A tyrosine on a loop of the target, a bacterial FCP1 homology domain-containing protein, offered a binder both an aromatic ring to lean on and a backbone to hydrogen-bond with. Elsewhere in the site lay a cluster of aspartates.

Target sequence: MPVNNKILFILDLDHTLIYGSYAQKEPAEFLFQHNKYLKVYKRNLAEDLVRLCRNKGDIIVYTTALRGYAKTICKRLEINPTELLSRKHCKVKNGSHKKQMKQEWLEQYEKIIVIDDSPNVWLLENEKVDFLVPIEFRGEKEDMGLVKIIEQIEIL

Starting minibinder, 91 residues: GPSLLEVVKGSTAEEMREILKEDFGEDDFAPDPRTARDFFRDLFEMYKKGLLDKDQAKALKETFKEQKKKYEGKNKEVAELLEELIKEMDQ

The two are predicted to dock like this:
């Protein structure tokens, strides 16, 4: 199988690559408006990160957000994930949505990298899985939170 | 146009209740739960900075109580935040 050496990147959306806000300032780059008041902003280097991940392996998006919202974000960031998992795919535990590693991912990939500002939402620990945890994105124009993440991926 | 936060900041207490009641559709308002979390924190910051008069603060606390009930069955973390914010407003 020619894909056995690929890395699987599992990308979070909110507060990792984008920030949706009802509070308006002159923040990071505007991406789209979701409803009458909810504006969504792109994190600096988000598209660079996506491109880097695509060059080194496969991309899955796994988010606690609603499917339609997640699909729009993926379209605008040109992510094109092999799977998009949204809120309905999360396990509800103690009133909160949690993310789970699929057994088929563990079997198909030698290395899995999760990029998520909130690793606490994940239920499973596995030695194949590395977490790259950027600081939470809050829509700041000068955010540099993905710089270190990109540097770590570049050496893979 | 103005952000929802700016609209609320410029409203009377009665307008605040109407605006927040109308625009708080569950799924459309918070397609990610942390969007709601962050907005409730932004509203609380106005209170903490003394930017709300007595009637506006009362309306905000009533709104937090209503939203806490809504989120108790939907997102425990948002409901717990709102309980914390309400407690601070009582002090």
């Amino acid at each position: 199988m020619p894909v056995n050496n690929k890395i699987l990147f599992i990308l979070d959306l909110d507060h990792t690559l984008i920030y949706g806000s009802y509070a308006q300032k002159e923040p990071a780059e505007f991406l789209f408006q979701h409803n009458k008041y909810l504006k969504v902003y792109k994190r600096n280097l988000a598209e660079d990160l996506v491109r880097l991940c695509r060059n080194k392996g496969d991309i899955i998006v796994y988010t606690t957000a609603l499917r339609g919202y997640a699909k729009t974000i993926c379209k605008r960031l040109e992510i094109n994930p092999t799977e998009l998992l949204s809120r309905k795919h999360c396990k509800v535990k103690n009133g909160s949505h949690k993310k789970q590693m699929k057994q088929e991912w563990l079997e198909q990939y030698e290395k899995i990298i999760v990029i998520d500002d909130s690793p606490n939402v994940w239920l499973l620990e596995n030695e194949k899985v590395d977490f790259l945890v950027p600081i939470e994105f809050r829509g700041e124009k000068e955010d540099m939170g993905l710089v270190k993440i990109i540097e770590q991926i570049e050496i893979l | 146009g103005p952000s929802l936060l700016e609209v609320v900041k410029g409203s009377t207490a009665e307008e605040m209740r109407e605006i927040l009641k109308e625009d708080f559709g569950e799924d459309d308002f918070a397609p990610d739960p942390r969007t709601a979390r962050d907005f409730f924190r932004d509203l609380f910051e106005m209170y903490k900075k003394g930017l709300l008069d007595k009637d506006q603060a009362k309306a905000l606390k009533e709104t937090f109580k209503e939203q806490k009930k809504k989120y108790e069955g939907k997102n425990k973390e948002v409901a717990e935040l709102l309980e914390e914010l309400i407690k601070e407003m009582d002090q």

All structures and binding changes described here were predicted by computation, and none was observed in an experiment.

At the start, that tyrosine, target Y22, met binder L4, L5, F29, T35 and F39. Binder R34 reached the target's aspartates D12, D14 and D117, while binder P31 nestled against target H34, L38 and Y69. Each candidate was made from the best design so far, the incumbent, and compared with it.

## Candidate 1: position 5

Changing L to I at position 5 gave a large predicted loss. In the binder's first helix, leucine had rested against target A23 and shared a backbone hydrogen bond with Y22. Isoleucine kept neither contact, perhaps because its branch, closer to the main chain, crowded that pairing.

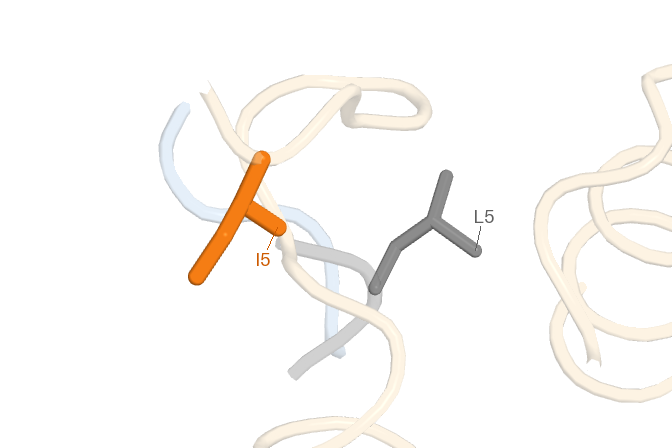
L to I at position 5, with the old binder laid onto the new pose, the old side chain gray and the new orange; target residues, otherwise blue, were too distant to draw. Only one of the repeated predictions is pictured each time, with dashes for its possible hydrogen bonds; the text follows the consensus of the predictions, so the two can differ.

## Candidate 2: position 38

With D to E at position 38, the candidate was predicted to bind more weakly. This third-helix residue traded a hydrogen bond to target Y19 for contact with H15 and a salt bridge to R138, remaining near the like-charged E136. The new ion pair apparently did not repay the cost of accommodating a longer side chain.

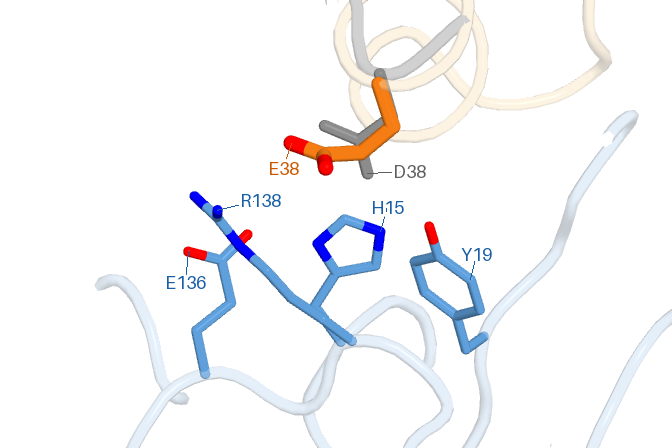
D to E at position 38, with target H15, Y19, E136 and R138.

## Candidate 3: position 46

M to L at position 46 brought a predicted loss. Neither side chain, in the third helix, made lasting contact with the target, so the interface offered no explanation.

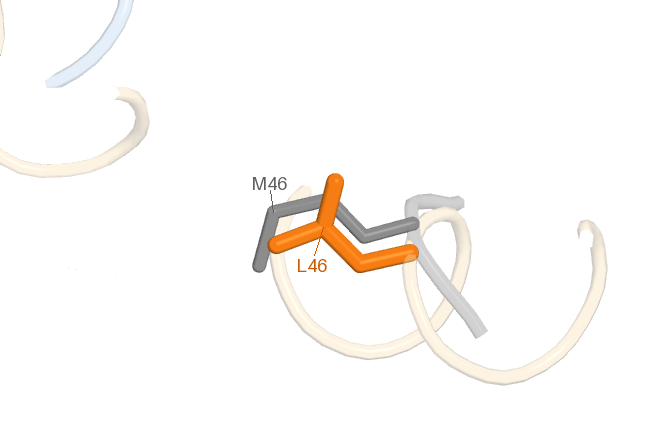
M to L at position 46, with no target residue near enough to draw.

## Candidate 4: position 3

A large predicted loss followed S to E at position 3. Serine, in the opening loop, had lain against target A23 and Q24, whereas glutamate only grazed Y22. Binder L4 and L5 lost their backbone bonds to Y22, as did binder D28 to target N35. The larger, charged group probably unseated this end of the binder.

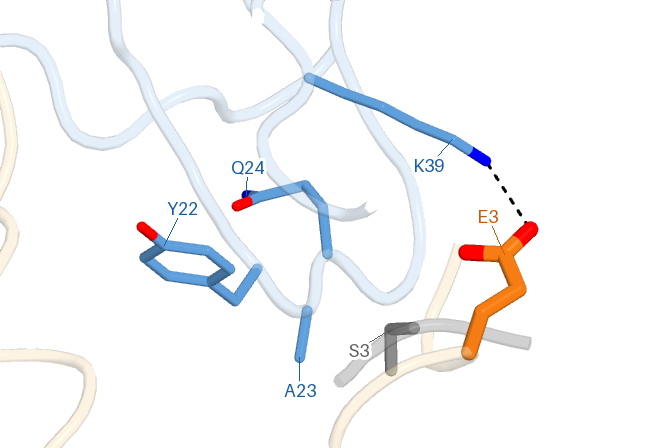
S to E at position 3, with target Y22, A23, Q24 and K39.

## Candidate 5: position 35

The candidate carrying T to N at position 35 was predicted to bind much more weakly. Both residues sat against target Y22 and L38 from the third helix, so the contacts left the result unexplained. Threonine's methyl group may have suited those largely nonpolar neighbours better than an amide.

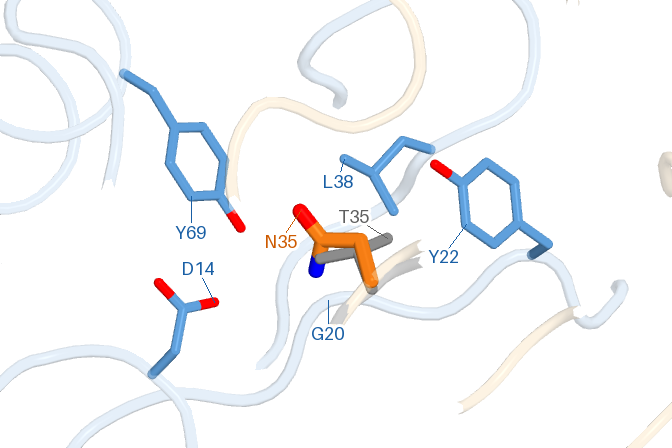
T to N at position 35, with target residues including Y22 and L38.

## Candidate 6: positions 38 and 76

Combining D to E at position 38 with K to P at position 76 produced a large predicted loss. Binder E38 bonded to target Y19 and R138, but position 76, in the fifth helix, lost its packing and backbone bond with target G95. The binder shifted, and its R34 lost the salt bridge to target D12. Since E38 alone had cost less, proline, which has no backbone NH to donate, probably added to the damage.

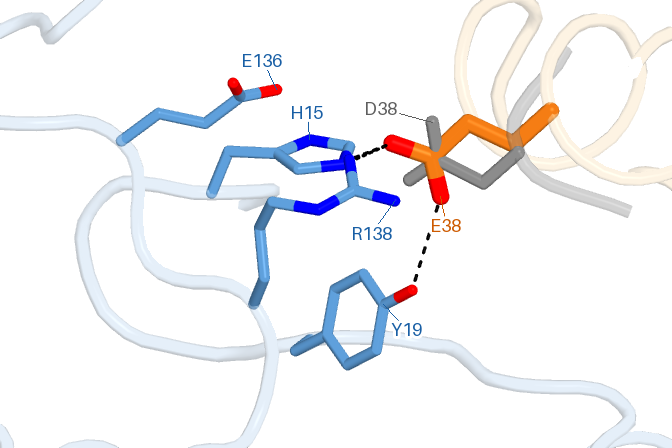
D to E at position 38, with target H15, Y19, E136 and R138.

## Candidate 7: position 29

F to K at position 29 led to much weaker predicted binding. This loop phenylalanine had met target Y22 through packing and a backbone hydrogen bond. Lysine instead paired with target E83, with the binder docked differently, suggesting that the ring had helped set its orientation.

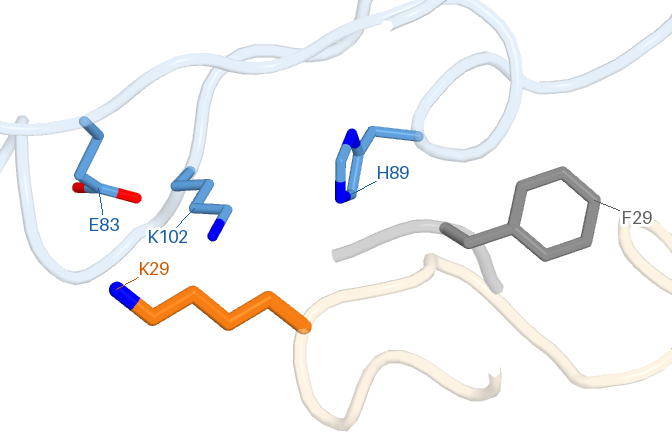
F to K at position 29, with the old binder laid onto the new pose beside target E83, H89 and K102.

## Candidate 8: positions 3 and 34

Together, S to W at position 3 and R to N at position 34 gave a large predicted loss. Serine had touched target A23 and Q24, and arginine had formed salt bridges with target D12 and D117. The candidate could not be placed reliably, so its contacts were unknown. Added bulk, lost charge or both could have been responsible.

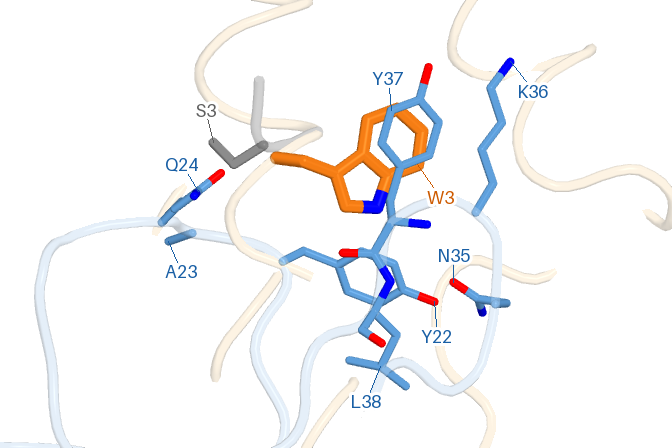
S to W at position 3, with the candidate laid onto the earlier pose near target residues including Y22, A23 and Q24.

## Candidate 9: positions 22 and 34

With E to K at position 22 and R to K at position 34, the candidate was predicted to bind more tightly and became the incumbent. Binder position 22, in the second helix, had no stable target contact before or after. In the third helix, K34 kept arginine's contacts with target D14, H15 and D117, and exchanged the D12 salt bridge for a hydrogen bond to S118.

Binder D32 also gained a bond to the backbone of target A65, while binder D38 lost its bond to target Y19. Lysine's compact charged tip may have suited the acidic cluster, but neither mutation was tested alone.

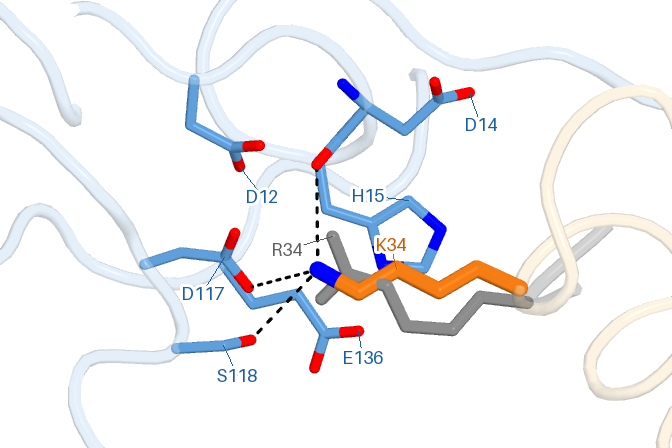
R to K at position 34, with target D12, D14, H15, D117, S118 and E136.

## Candidate 10: positions 27 and 34

Pairing D to Y at position 27 with K to R at position 34 caused a large predicted loss. The loop aspartate had leaned on target L66, but tyrosine found no steady partner. Arginine recovered target D12 and gave up S118, while binder D32 and T35 let go of target A65 and L38, respectively. The two mutations' effects could not be separated.

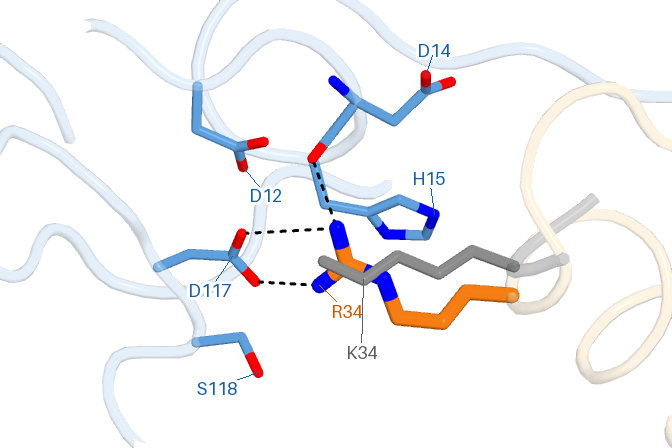
K to R at position 34, with target D12, D14, H15, D117 and S118.

## Candidate 11: position 75

N to D at position 75 yielded a predicted gain and was carried forward. The loop asparagine had only brushed target G95, whereas aspartate hydrogen-bonded to target H97, and binder E77 gained a bond to target S96. A carboxylate is a good acceptor for histidine, and these bonds plausibly outweighed the contacts lost by binder D27 and R37.

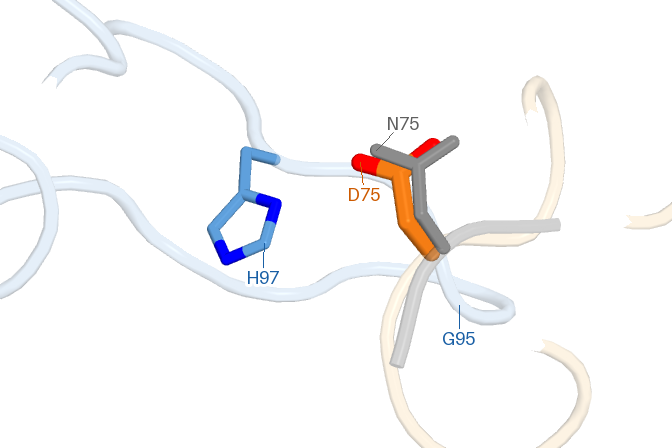
N to D at position 75, with target G95 and H97.

## Candidate 12: position 6

After E to L at position 6, the binder was predicted to bind more weakly. Glutamate, in the first helix, had skimmed target K25, while leucine held no contact. Although some contacts formed elsewhere, binder L5 and E77 lost their bonds to target Y22 and S96. A polar residue seemed better suited to this edge.

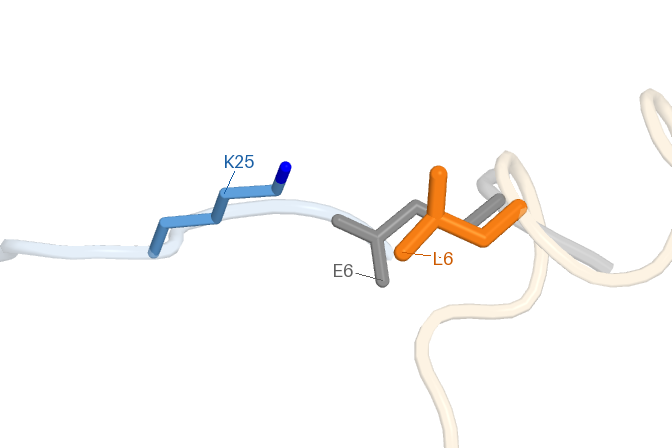
E to L at position 6, with target K25.

## Candidate 13: position 23

A predicted gain came from D to V at position 23, making this candidate the incumbent. Aspartate, in the second helix, had lacked a steady partner, but valine settled against target Y37. Covering part of that ring with a small hydrophobic side chain was the likely benefit.

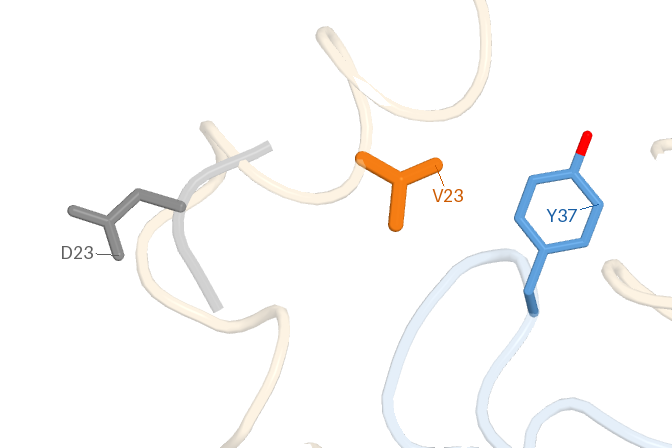
D to V at position 23, with the old binder laid onto the new pose beside target Y37.

## Candidate 14: positions 19 and 21

The candidate with I to E at position 19 and K to R at position 21 was predicted to bind far more weakly. Neither second-helix position had engaged the target, and R21 still did not, but E19 touched and hydrogen-bonded to target Y37. Backbone bonds to target Y22 and N35 broke as others formed to L66 and R87. This rearrangement may have been costly, though neither mutation was isolated.

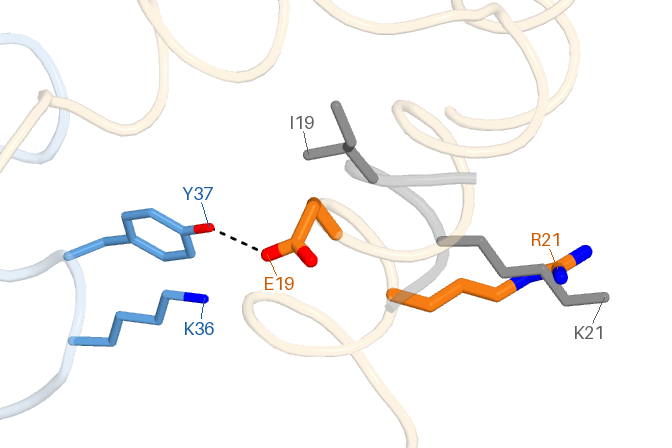
I to E at position 19 and K to R at position 21, with target K36 and Y37.

## Candidate 15: position 32

D to Y at position 32 resulted in a large predicted loss. Despite lying near the like-charged target D14, this loop aspartate had hydrogen-bonded to target T64 and the backbone of A65. Tyrosine still touched D14 and A65 but made neither bond, and binder L5 lost its bond to target Y22. Small size and hydrogen bonding apparently mattered more than relieving repulsion.

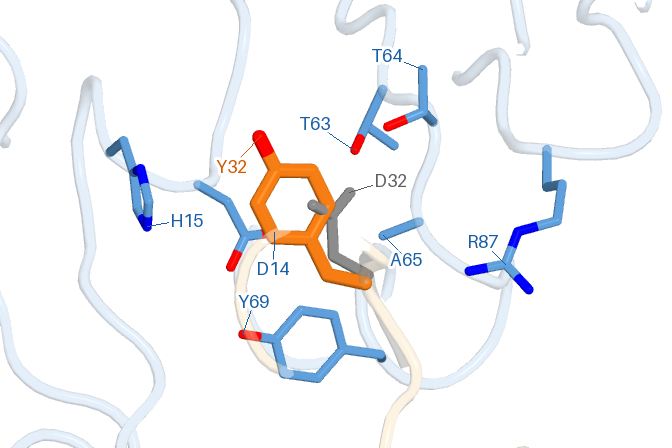
D to Y at position 32, with target residues including D14, T64 and A65.

## Candidate 16: position 74

K to E at position 74 left predicted binding about the same, and the incumbent stayed. Both loop residues made only glancing contact with target G95 and H97, which probably explained why reversing the charge mattered so little.

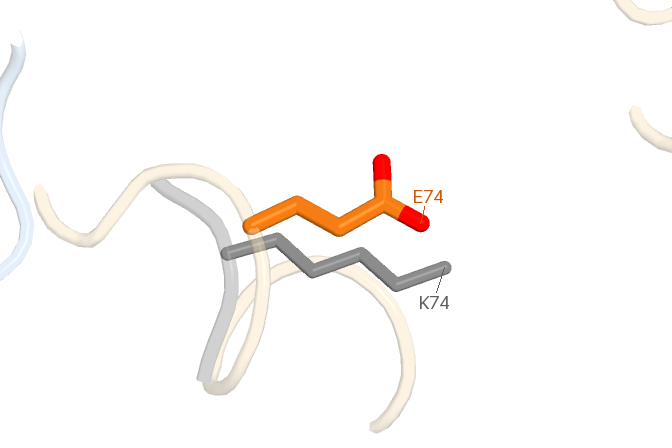
K to E at position 74, with no target residue near enough to draw.

## Candidate 17: position 32

Mutating D to F at position 32 gave a large predicted loss. Phenylalanine kept none of aspartate's contacts with target D14, T64 and A65. The binder shifted, and its L4 and L5 lost their backbone bonds to target Y22. As with tyrosine, a bulky ring seemed unable to replace a short hydrogen-bond acceptor.

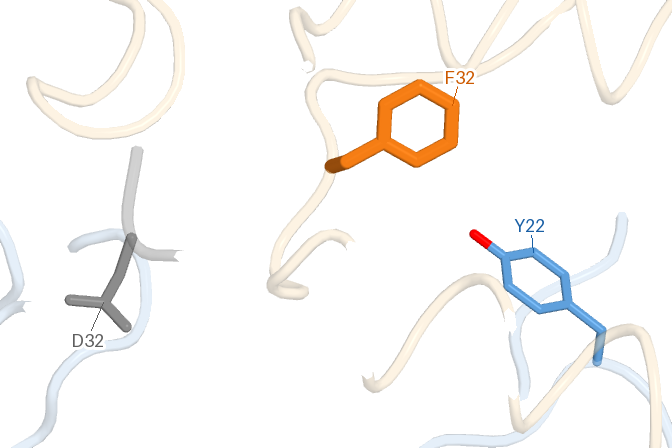
D to F at position 32, with the old binder laid onto the new pose and target Y22 drawn.

## The resulting design

Candidate 13 was the best overall and was predicted to bind much more tightly than the start. It carried E to K at position 22, D to V at position 23, R to K at position 34 and N to D at position 75.

Final sequence: GPSLLEVVKGSTAEEMREILKKVFGEDDFAPDPKTARDFFRDLFEMYKKGLLDKDQAKALKETFKEQKKKYEGKDKEVAELLEELIKEMDQ

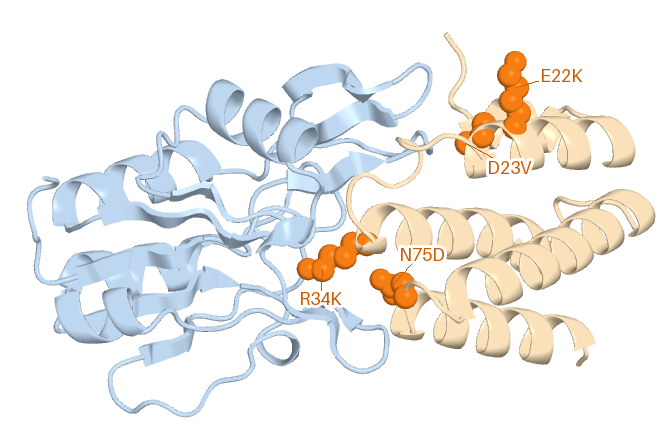
The final complex, with the target pale blue, the binder pale orange and side chains that differ from the start as orange spheres.

The predictions favored a binder that surrounded target Y22 with backbone bonds from L4 and L5, an aromatic ring at position 29 and threonine at 35, with a small serine at 3 alongside. Near the target's aspartates, they favored aspartate at binder positions 32 and 38 and a positive charge at 34, where the final lysine reached both target D12 and D117. At the edges, they rewarded a small hydrophobic residue at 23 against target Y37 and a carboxylate at 75 facing target H97.

The changes to avoid, by the same predictions, were aromatic rings at binder position 32, isoleucine at 5, glutamate at 3 or 38, lysine at 29, asparagine at 35, leucine at 6 or 46, and probably proline at 76. Wherever backbone bonds to target Y22 were lost, new contacts elsewhere failed to prevent a predicted loss.